# Designing a minibinder against a BrnT family toxin

The binder covers a largely hydrophobic surface of a bacterial BrnT family toxin, formed by several strands, the end of a helix and neighbouring loops. It is 80 residues long and meets this surface mainly through its second and fourth helices.

Target sequence: MQFSSFQWDAGNWPKCGAHGLTKQEIEAVFHAGPGIAPDLKHSASEIRQIAVGRASNGRPVFIAFVLRRIDRMILVRPVSARYMHAKEAKRYETQSSNS

Starting binder: DLADEYEELRKAGGPPGAPAQYVIAKLAIKLMRIANQPGKEEKVEKVRKMIEKVAKKMPPEERKEFLEIMKDLIELVLSQ

Predicted complex (target, then binder):
């Protein structure tokens, strides 16, 4: 019996993968212990979070996600995922090494 | 300290549920990772301490819902 922590359906996939990340790559970021920050920009109907980490190929990524409570479970629902641009990646590397 | 982060977000004045949702997200992802590791009980006990510390900062109704959610997640992790 495996613990399942992700929600994927027609509402978020393949849209979430539009920038070239696969479901497996996105899930791997969460399993690797990403940095988490709230998305406090103009809120939509759901409160979003940002996960920052690395894809399996080592490249830094941004993943926007929401939490869904279904029955007694909390699922991670990714809504967009992309590799960081060069400036973003440099800032990420500096912040993570400074700690 | 997650409890300090919660309070900072509360002071920032954003959407009313955002601080709790942020904390739930961080703890849920930590518990998800623990489910795949040996020594789950010891690691879960460290998370319980984090949960207790944050819960003390929450208003009563928010605290009740938060604790219910965390209890359900811990039960799932330990049942794996």
């Amino acid at each position: 019996m495996q613990f399942s922590s992700f929600q994927w359906d027609a509402g978020n996939w393949p849209k979430c993968g539009a920038h070239g990340l696969t479901k497996q790559e996105i899930e791997a970021v969460f399993h690797a212990g990403p940095g988490i920050a709230p998305d406090l920009k103009h809120s939509a109907s759901e409160i979003r979070q940002i996960a920052v980490g690395r894809a399996s190929n080592g490249r830094p990524v941004f993943i926007a996600f929401v939490l869904r409570r279904i029955d007694r479970m909390i699922l991670v629902r990714p809504v967009s995922a992309r590799y960081m641009h060069a400036k973003e990646a440099k800032r990420y590397e500096t912040q993570s090494s400074n700690s | 300290d997650l409890a300090d982060e919660y309070e900072e977000l509360r002071k920032a004045g954003g959407p009313p549920g955002a601080p709790a949702q942020y904390v739930i997200a961080k703890l849920a992802i930590k518990l998800m990772r623990i489910a795949n590791q040996p020594g789950k009980e010891e690691k879960v006990e460290k998370v319980r301490k984090m949960i207790e510390k944050v819960a003390k900062k929450m208003p009563p109704e928010e605290r009740k819902e938060f604790l219910e959610i965390m209890k359900d997640l811990i039960e799932l992790v330990l049942s794996q």

All structures and outcomes here come from computation, not measurement. Each round makes substitutions in the parent sequence, the best binder so far, and is compared with it.

Round 1. With Ile29→Ser + Ile69→Gln, the modelled interface deteriorates sharply. In the parent sequence, Ile29 on helix 2 sits against target Phe30, Pro34, Ile36 and Phe65, while Ile69 on helix 4 meets target Arg69 and Ile74. The variant cannot be placed reliably on the target. Polar side chains probably serve this nonpolar packing poorly, although neither substitution can be blamed alone.

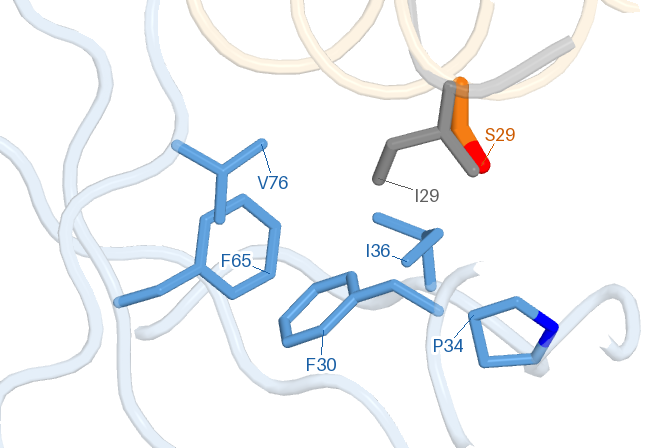
Ile29→Ser, laid onto the parent's pose, with the old side chain gray, the new one orange, and target Phe30, Pro34, Ile36 and Phe65 blue. Only one of the repeated predictions is pictured each time, with dashes for its possible hydrogen bonds; the discussion ignores those that don't recur across predictions.

Round 2. Met32→Ile leaves the modelled interface about the same. On helix 2, methionine reaches target Phe3, Ser5, Phe6, Phe30 and His31, whereas the shorter isoleucine keeps only Phe3 and Ser5. Binder Leu73 also loses its packing against target Ile74. The contacts do not explain why these losses cost so little, and the substitution is not kept.

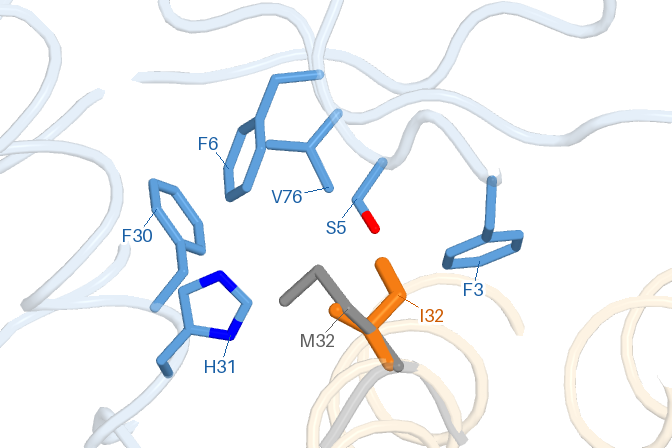
Met32→Ile beside target Phe3, Ser5, Phe6, Phe30 and His31.

Round 3. Leu73→Tyr + Gln80→Val makes the modelled interface much worse. Binder Leu73 rests on target Ile74 and the terminal Gln80 on target Phe3, but the variant has no dependable predicted arrangement. A bulky tyrosine may crowd helix 4 against the target, though its effect cannot be separated from the valine's.

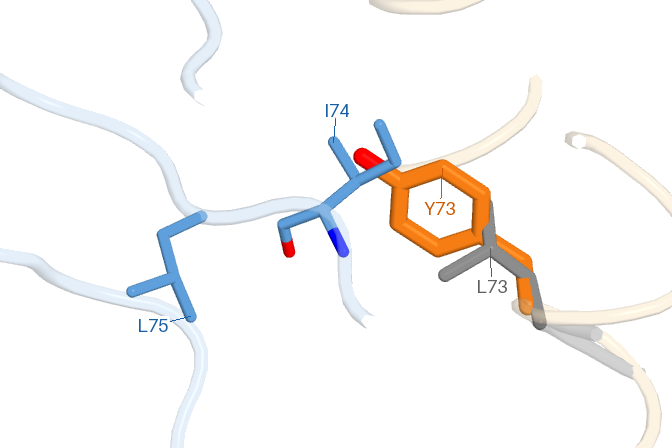
Leu73→Tyr, laid onto the parent's pose, near target Ile74 and Leu75.

Round 4. After Ile24→Tyr, the modelled interface is essentially unchanged. Isoleucine on helix 2 lies against target Leu67, while tyrosine only grazes target Leu67 and Ile74. The ring seems to be accommodated without adding useful packing, and the parent sequence stands.

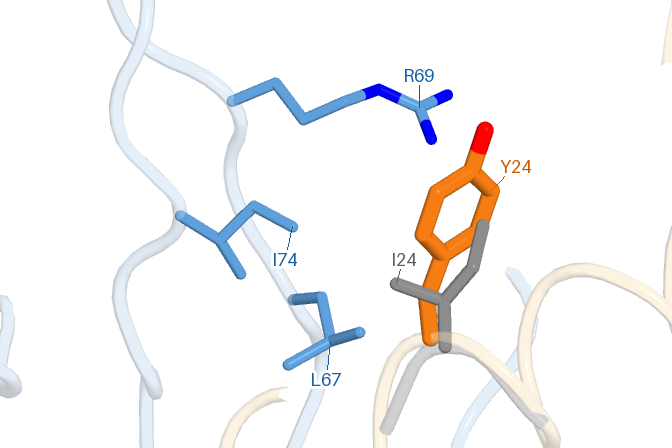
Ile24→Tyr with target Leu67, Arg69 and Ile74.

Round 5. Ile24→Met causes a large deterioration in the modelled interface. The parent's contact with target Leu67 gives way to an uncertain placement of the whole binder. Methionine's flexibility might matter, but the contacts do not show why it fares so much worse than tyrosine.

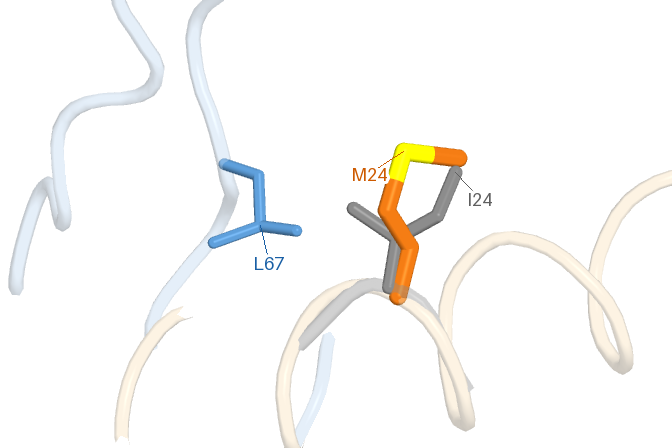
Ile24→Met, laid onto the parent's pose, next to target Leu67.

Round 6. With Ala25→Leu, the modelled interface deteriorates severely. The alanine's methyl group points from helix 2 toward target Gln49, Phe65 and Leu67, and with leucine no reliable complex emerges. The helix probably lies too close to these strands to admit a larger side chain.

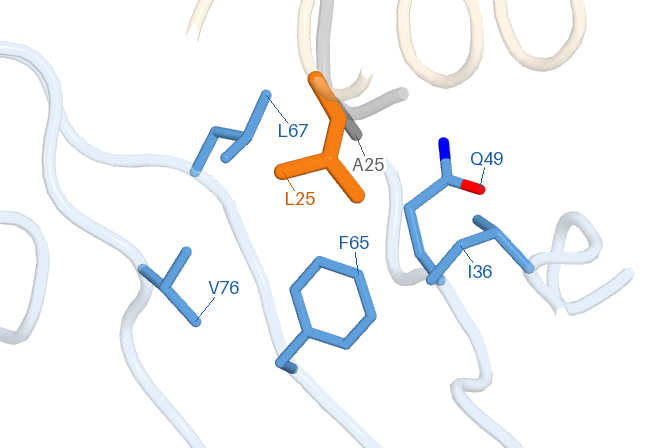
Ala25→Leu among target Ile36, Gln49, Phe65 and Leu67.

Round 7. Ala25→Val also leaves the modelled interface far worse. Valine is a smaller addition beside target Gln49, Phe65 and Leu67, yet the binder's position is again unresolved. This suggests a very tight space, and valine's lower preference for helices may add to the cost.

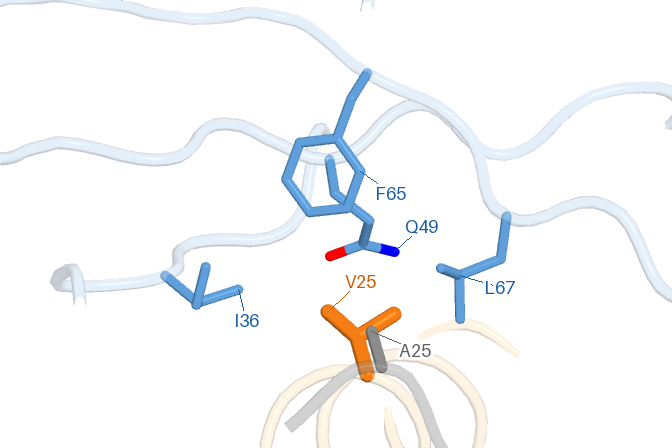
Ala25→Val facing target Ile36, Gln49, Phe65 and Leu67.

Round 8. Tyr22→Phe improves the modelled interface. From helix 2, either ring lies across target Ile36, Ala37 and Pro38, so the contacts alone do not account for the gain. A plausible reason is that this nonpolar patch suits a ring with no hydroxyl in need of water or a hydrogen-bond partner. Phe22 enters the parent sequence.

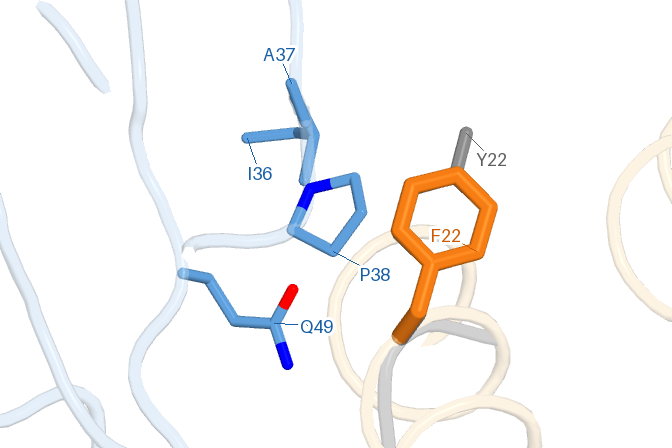
Tyr22→Phe alongside target Ile36, Ala37, Pro38 and Gln49.

Round 9. Met32→Ile, now made alongside binder Phe22, worsens the modelled interface greatly. The binder shifts, and position 32 exchanges target Ser5, Phe6, Phe30 and His31 for Leu40. Binder Asp72 and Glu75 both lose their salt bridges to target Arg72. Methionine's reach may help hold the binder in place, although the neutral result in round 2 suggests that this depends on the surrounding sequence.

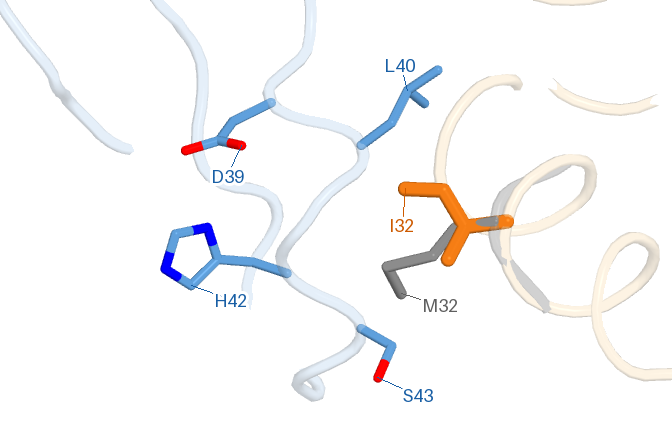
Met32→Ile, with the old binder laid onto the new pose, near target Asp39, Leu40, His42 and Ser43.

Round 10. With Asp72→Trp, the modelled interface deteriorates markedly. The aspartate on helix 4 forms salt bridges with target Arg69 and Arg72. Tryptophan leans on both arginines and on target Ile74 but offers no opposite charge, which probably contributes to the decline. Binder Ile24, Met32 and Ile69 also lose their respective packing against target Leu67, His31 and Ile74.

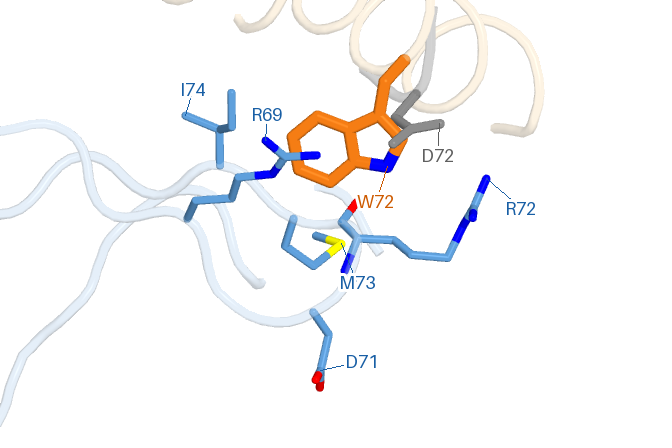
Asp72→Trp on the binder, with target Arg69, Arg72 and Ile74.

Round 11. Gln21→Leu + Arg33→Val brings a steep decline in the modelled interface. Binder position 21 touches target Ile47 with either side chain. Further along helix 2, Arg33 hydrogen-bonds to the backbone of target His31 and lies along His31, Ala32 and Gly33, whereas valine merely touches His31. Binder Met32 also loses target Ser5. The missing hydrogen bond is a plausible cause, but the substitutions are not tested separately.

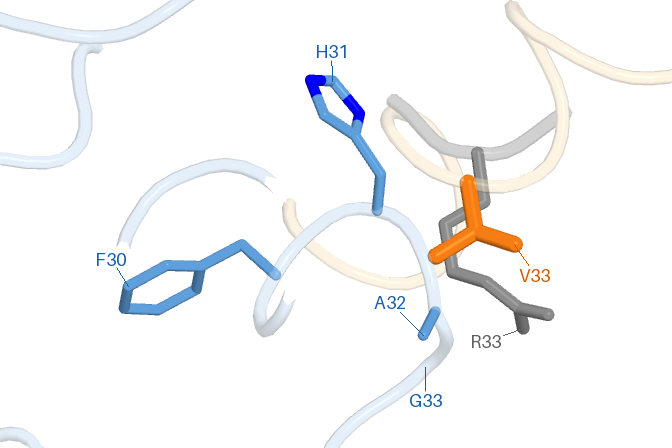
Arg33→Val beside target Phe30, His31, Ala32 and Gly33.

Round 12. Following Ala18→Tyr, the modelled interface deteriorates strongly. Alanine, early in helix 2, contacts only target Ile47. Tyrosine adds target Pro38, Leu40 and Ser43, and hydrogen-bonds to the target backbone at Asp39 and Arg48. Binder Gln21 gains a backbone hydrogen bond with target Gln49 and binder Met32 reaches target Phe3, while binder Ala25 loses target Gln49. These changes, mostly gains, do not explain the outcome: more contacts need not mean a better prediction.

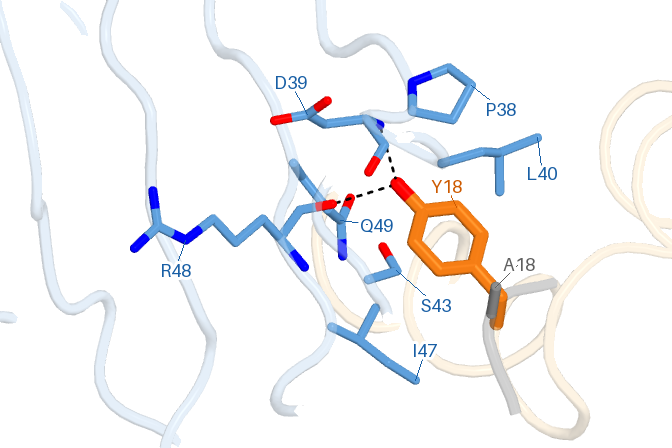
Ala18→Tyr among target Pro38, Asp39, Leu40, Ser43, Ile47 and Arg48.

Round 13. Phe22→Gln makes the modelled interface far poorer. Glutamine hydrogen-bonds to the backbone of target Ile36 and still touches Ala37, but gives up the ring's packing against Ile36 and Pro38. Together with round 8, this suggests that the patch rewards nonpolar coverage over polar groups.

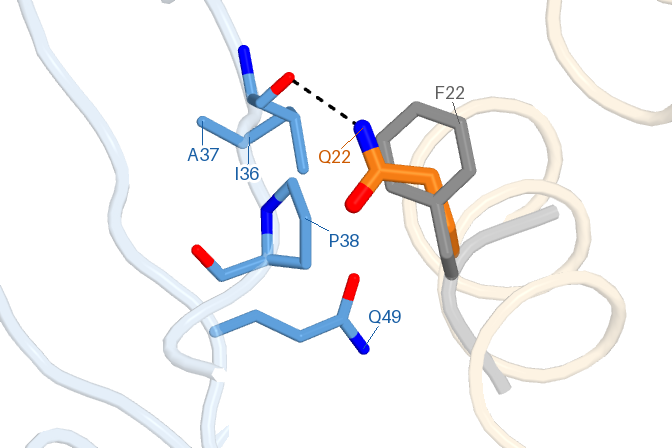
Phe22→Gln with target Ile36, Ala37, Pro38 and Gln49.

Round 14. With Pro15→Asp + Ala25→Gly, the modelled interface deteriorates heavily. The parent's loop residue Pro15 just brushes target Ser43, and its Ala25 nestles against target Gln49, Phe65 and Leu67. The variant yields no trustworthy placement. Glycine removes the methyl group and may loosen the helix, but replacing the rigid proline could also contribute.

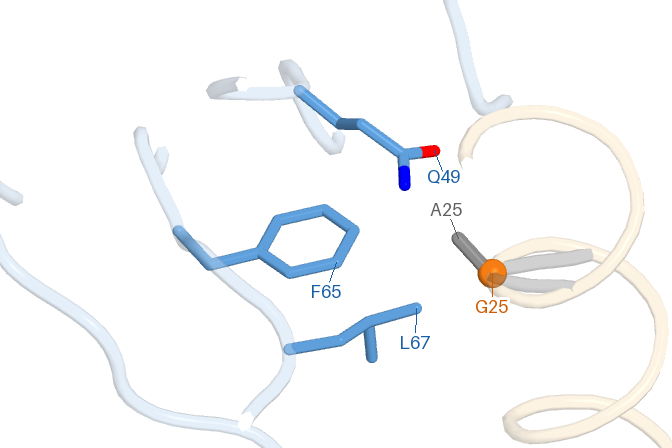
Ala25→Gly opposite target Gln49, Phe65 and Leu67.

Round 15. Ile29→Val + Leu76→Asn gives an improved modelled interface. Valine retains target Phe30, Pro34 and Ile36 but no longer reaches Phe65. On helix 4, a leucine that only skims target Met73 becomes an asparagine that hydrogen-bonds to the backbone of target Arg72. That bond may help, though neither substitution can take sole credit. Both are carried forward.

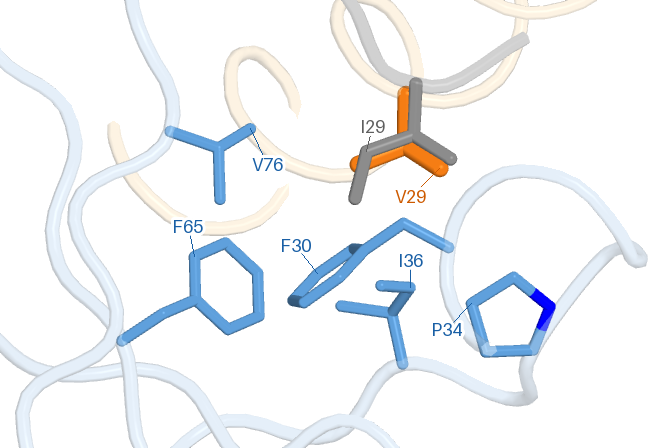
Ile29→Val among target Phe30, Pro34, Ile36 and Phe65.

Round 16. With Leu73→Ala, the modelled interface improves. Leucine presses against target Ile74, which alanine scarcely reaches, so added contact at this position is not the reason. A small, helix-friendly residue may let helix 4 settle more comfortably, an idea consistent with round 3. Ala73 joins the parent sequence.

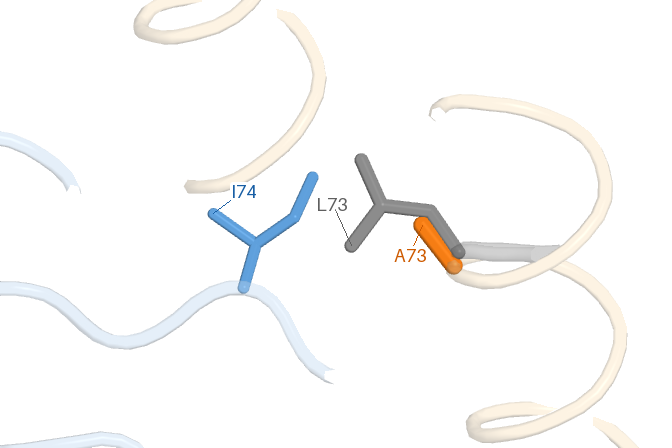
Leu73→Ala next to target Ile74.

Round 17. Glu75→Trp sharply worsens the modelled interface. The glutamate on helix 4 forms a salt bridge with target Arg72, and the variant cannot be positioned with confidence. As in round 10, a bulky neutral ring appears to be a poor replacement for an acid facing arginine.

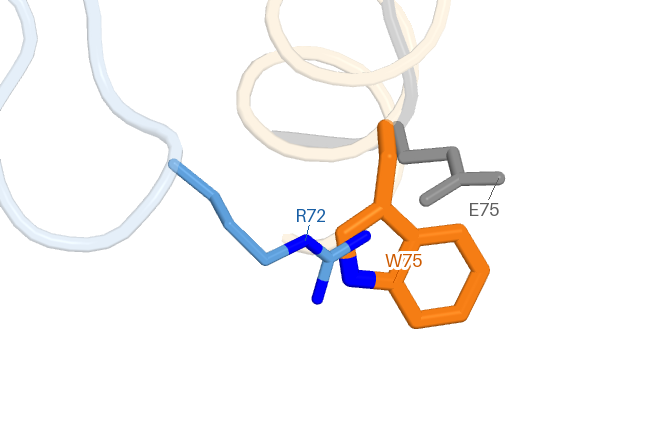
Glu75→Trp, laid onto the parent's pose, near target Arg72.

The best design carries Tyr22→Phe + Ile29→Val + Leu73→Ala + Leu76→Asn. Its modelled interface is confidently predicted and much improved over that of the starting binder.

Final binder: DLADEYEELRKAGGPPGAPAQFVIAKLAVKLMRIANQPGKEEKVEKVRKMIEKVAKKMPPEERKEFLEIMKDAIENVLSQ

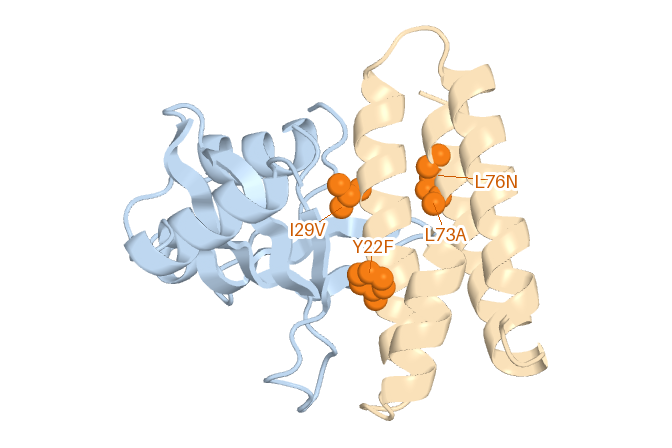
The whole final complex, with the target pale blue, the binder pale orange and the side chains that differ from the start as orange spheres.

Against this target, the predictions favor a closely fitted, mostly nonpolar face on binder helix 2. That means phenylalanine at 22 over target Ile36 to Pro38, alanine at 25 against target Gln49, Phe65 and Leu67, and a branched hydrophobic residue at 29. Binder Met32 and Arg33 cover the end of the target helix, and position 24 accepts isoleucine or tyrosine.

On helix 4, the predictions favor acids at 72 and 75 facing the target's arginines, and a small residue at 73. The best model also has binder Ile69 against target Ile74 and binder Asn76 bonded to the target backbone, although these positions, like 29 and 33, are tested only in pairs. The models argue against enlarging binder Ala18 or Ala25, placing methionine at 24 or isoleucine at 32, making the nonpolar contacts polar, and trading the salt bridges for aromatic bulk.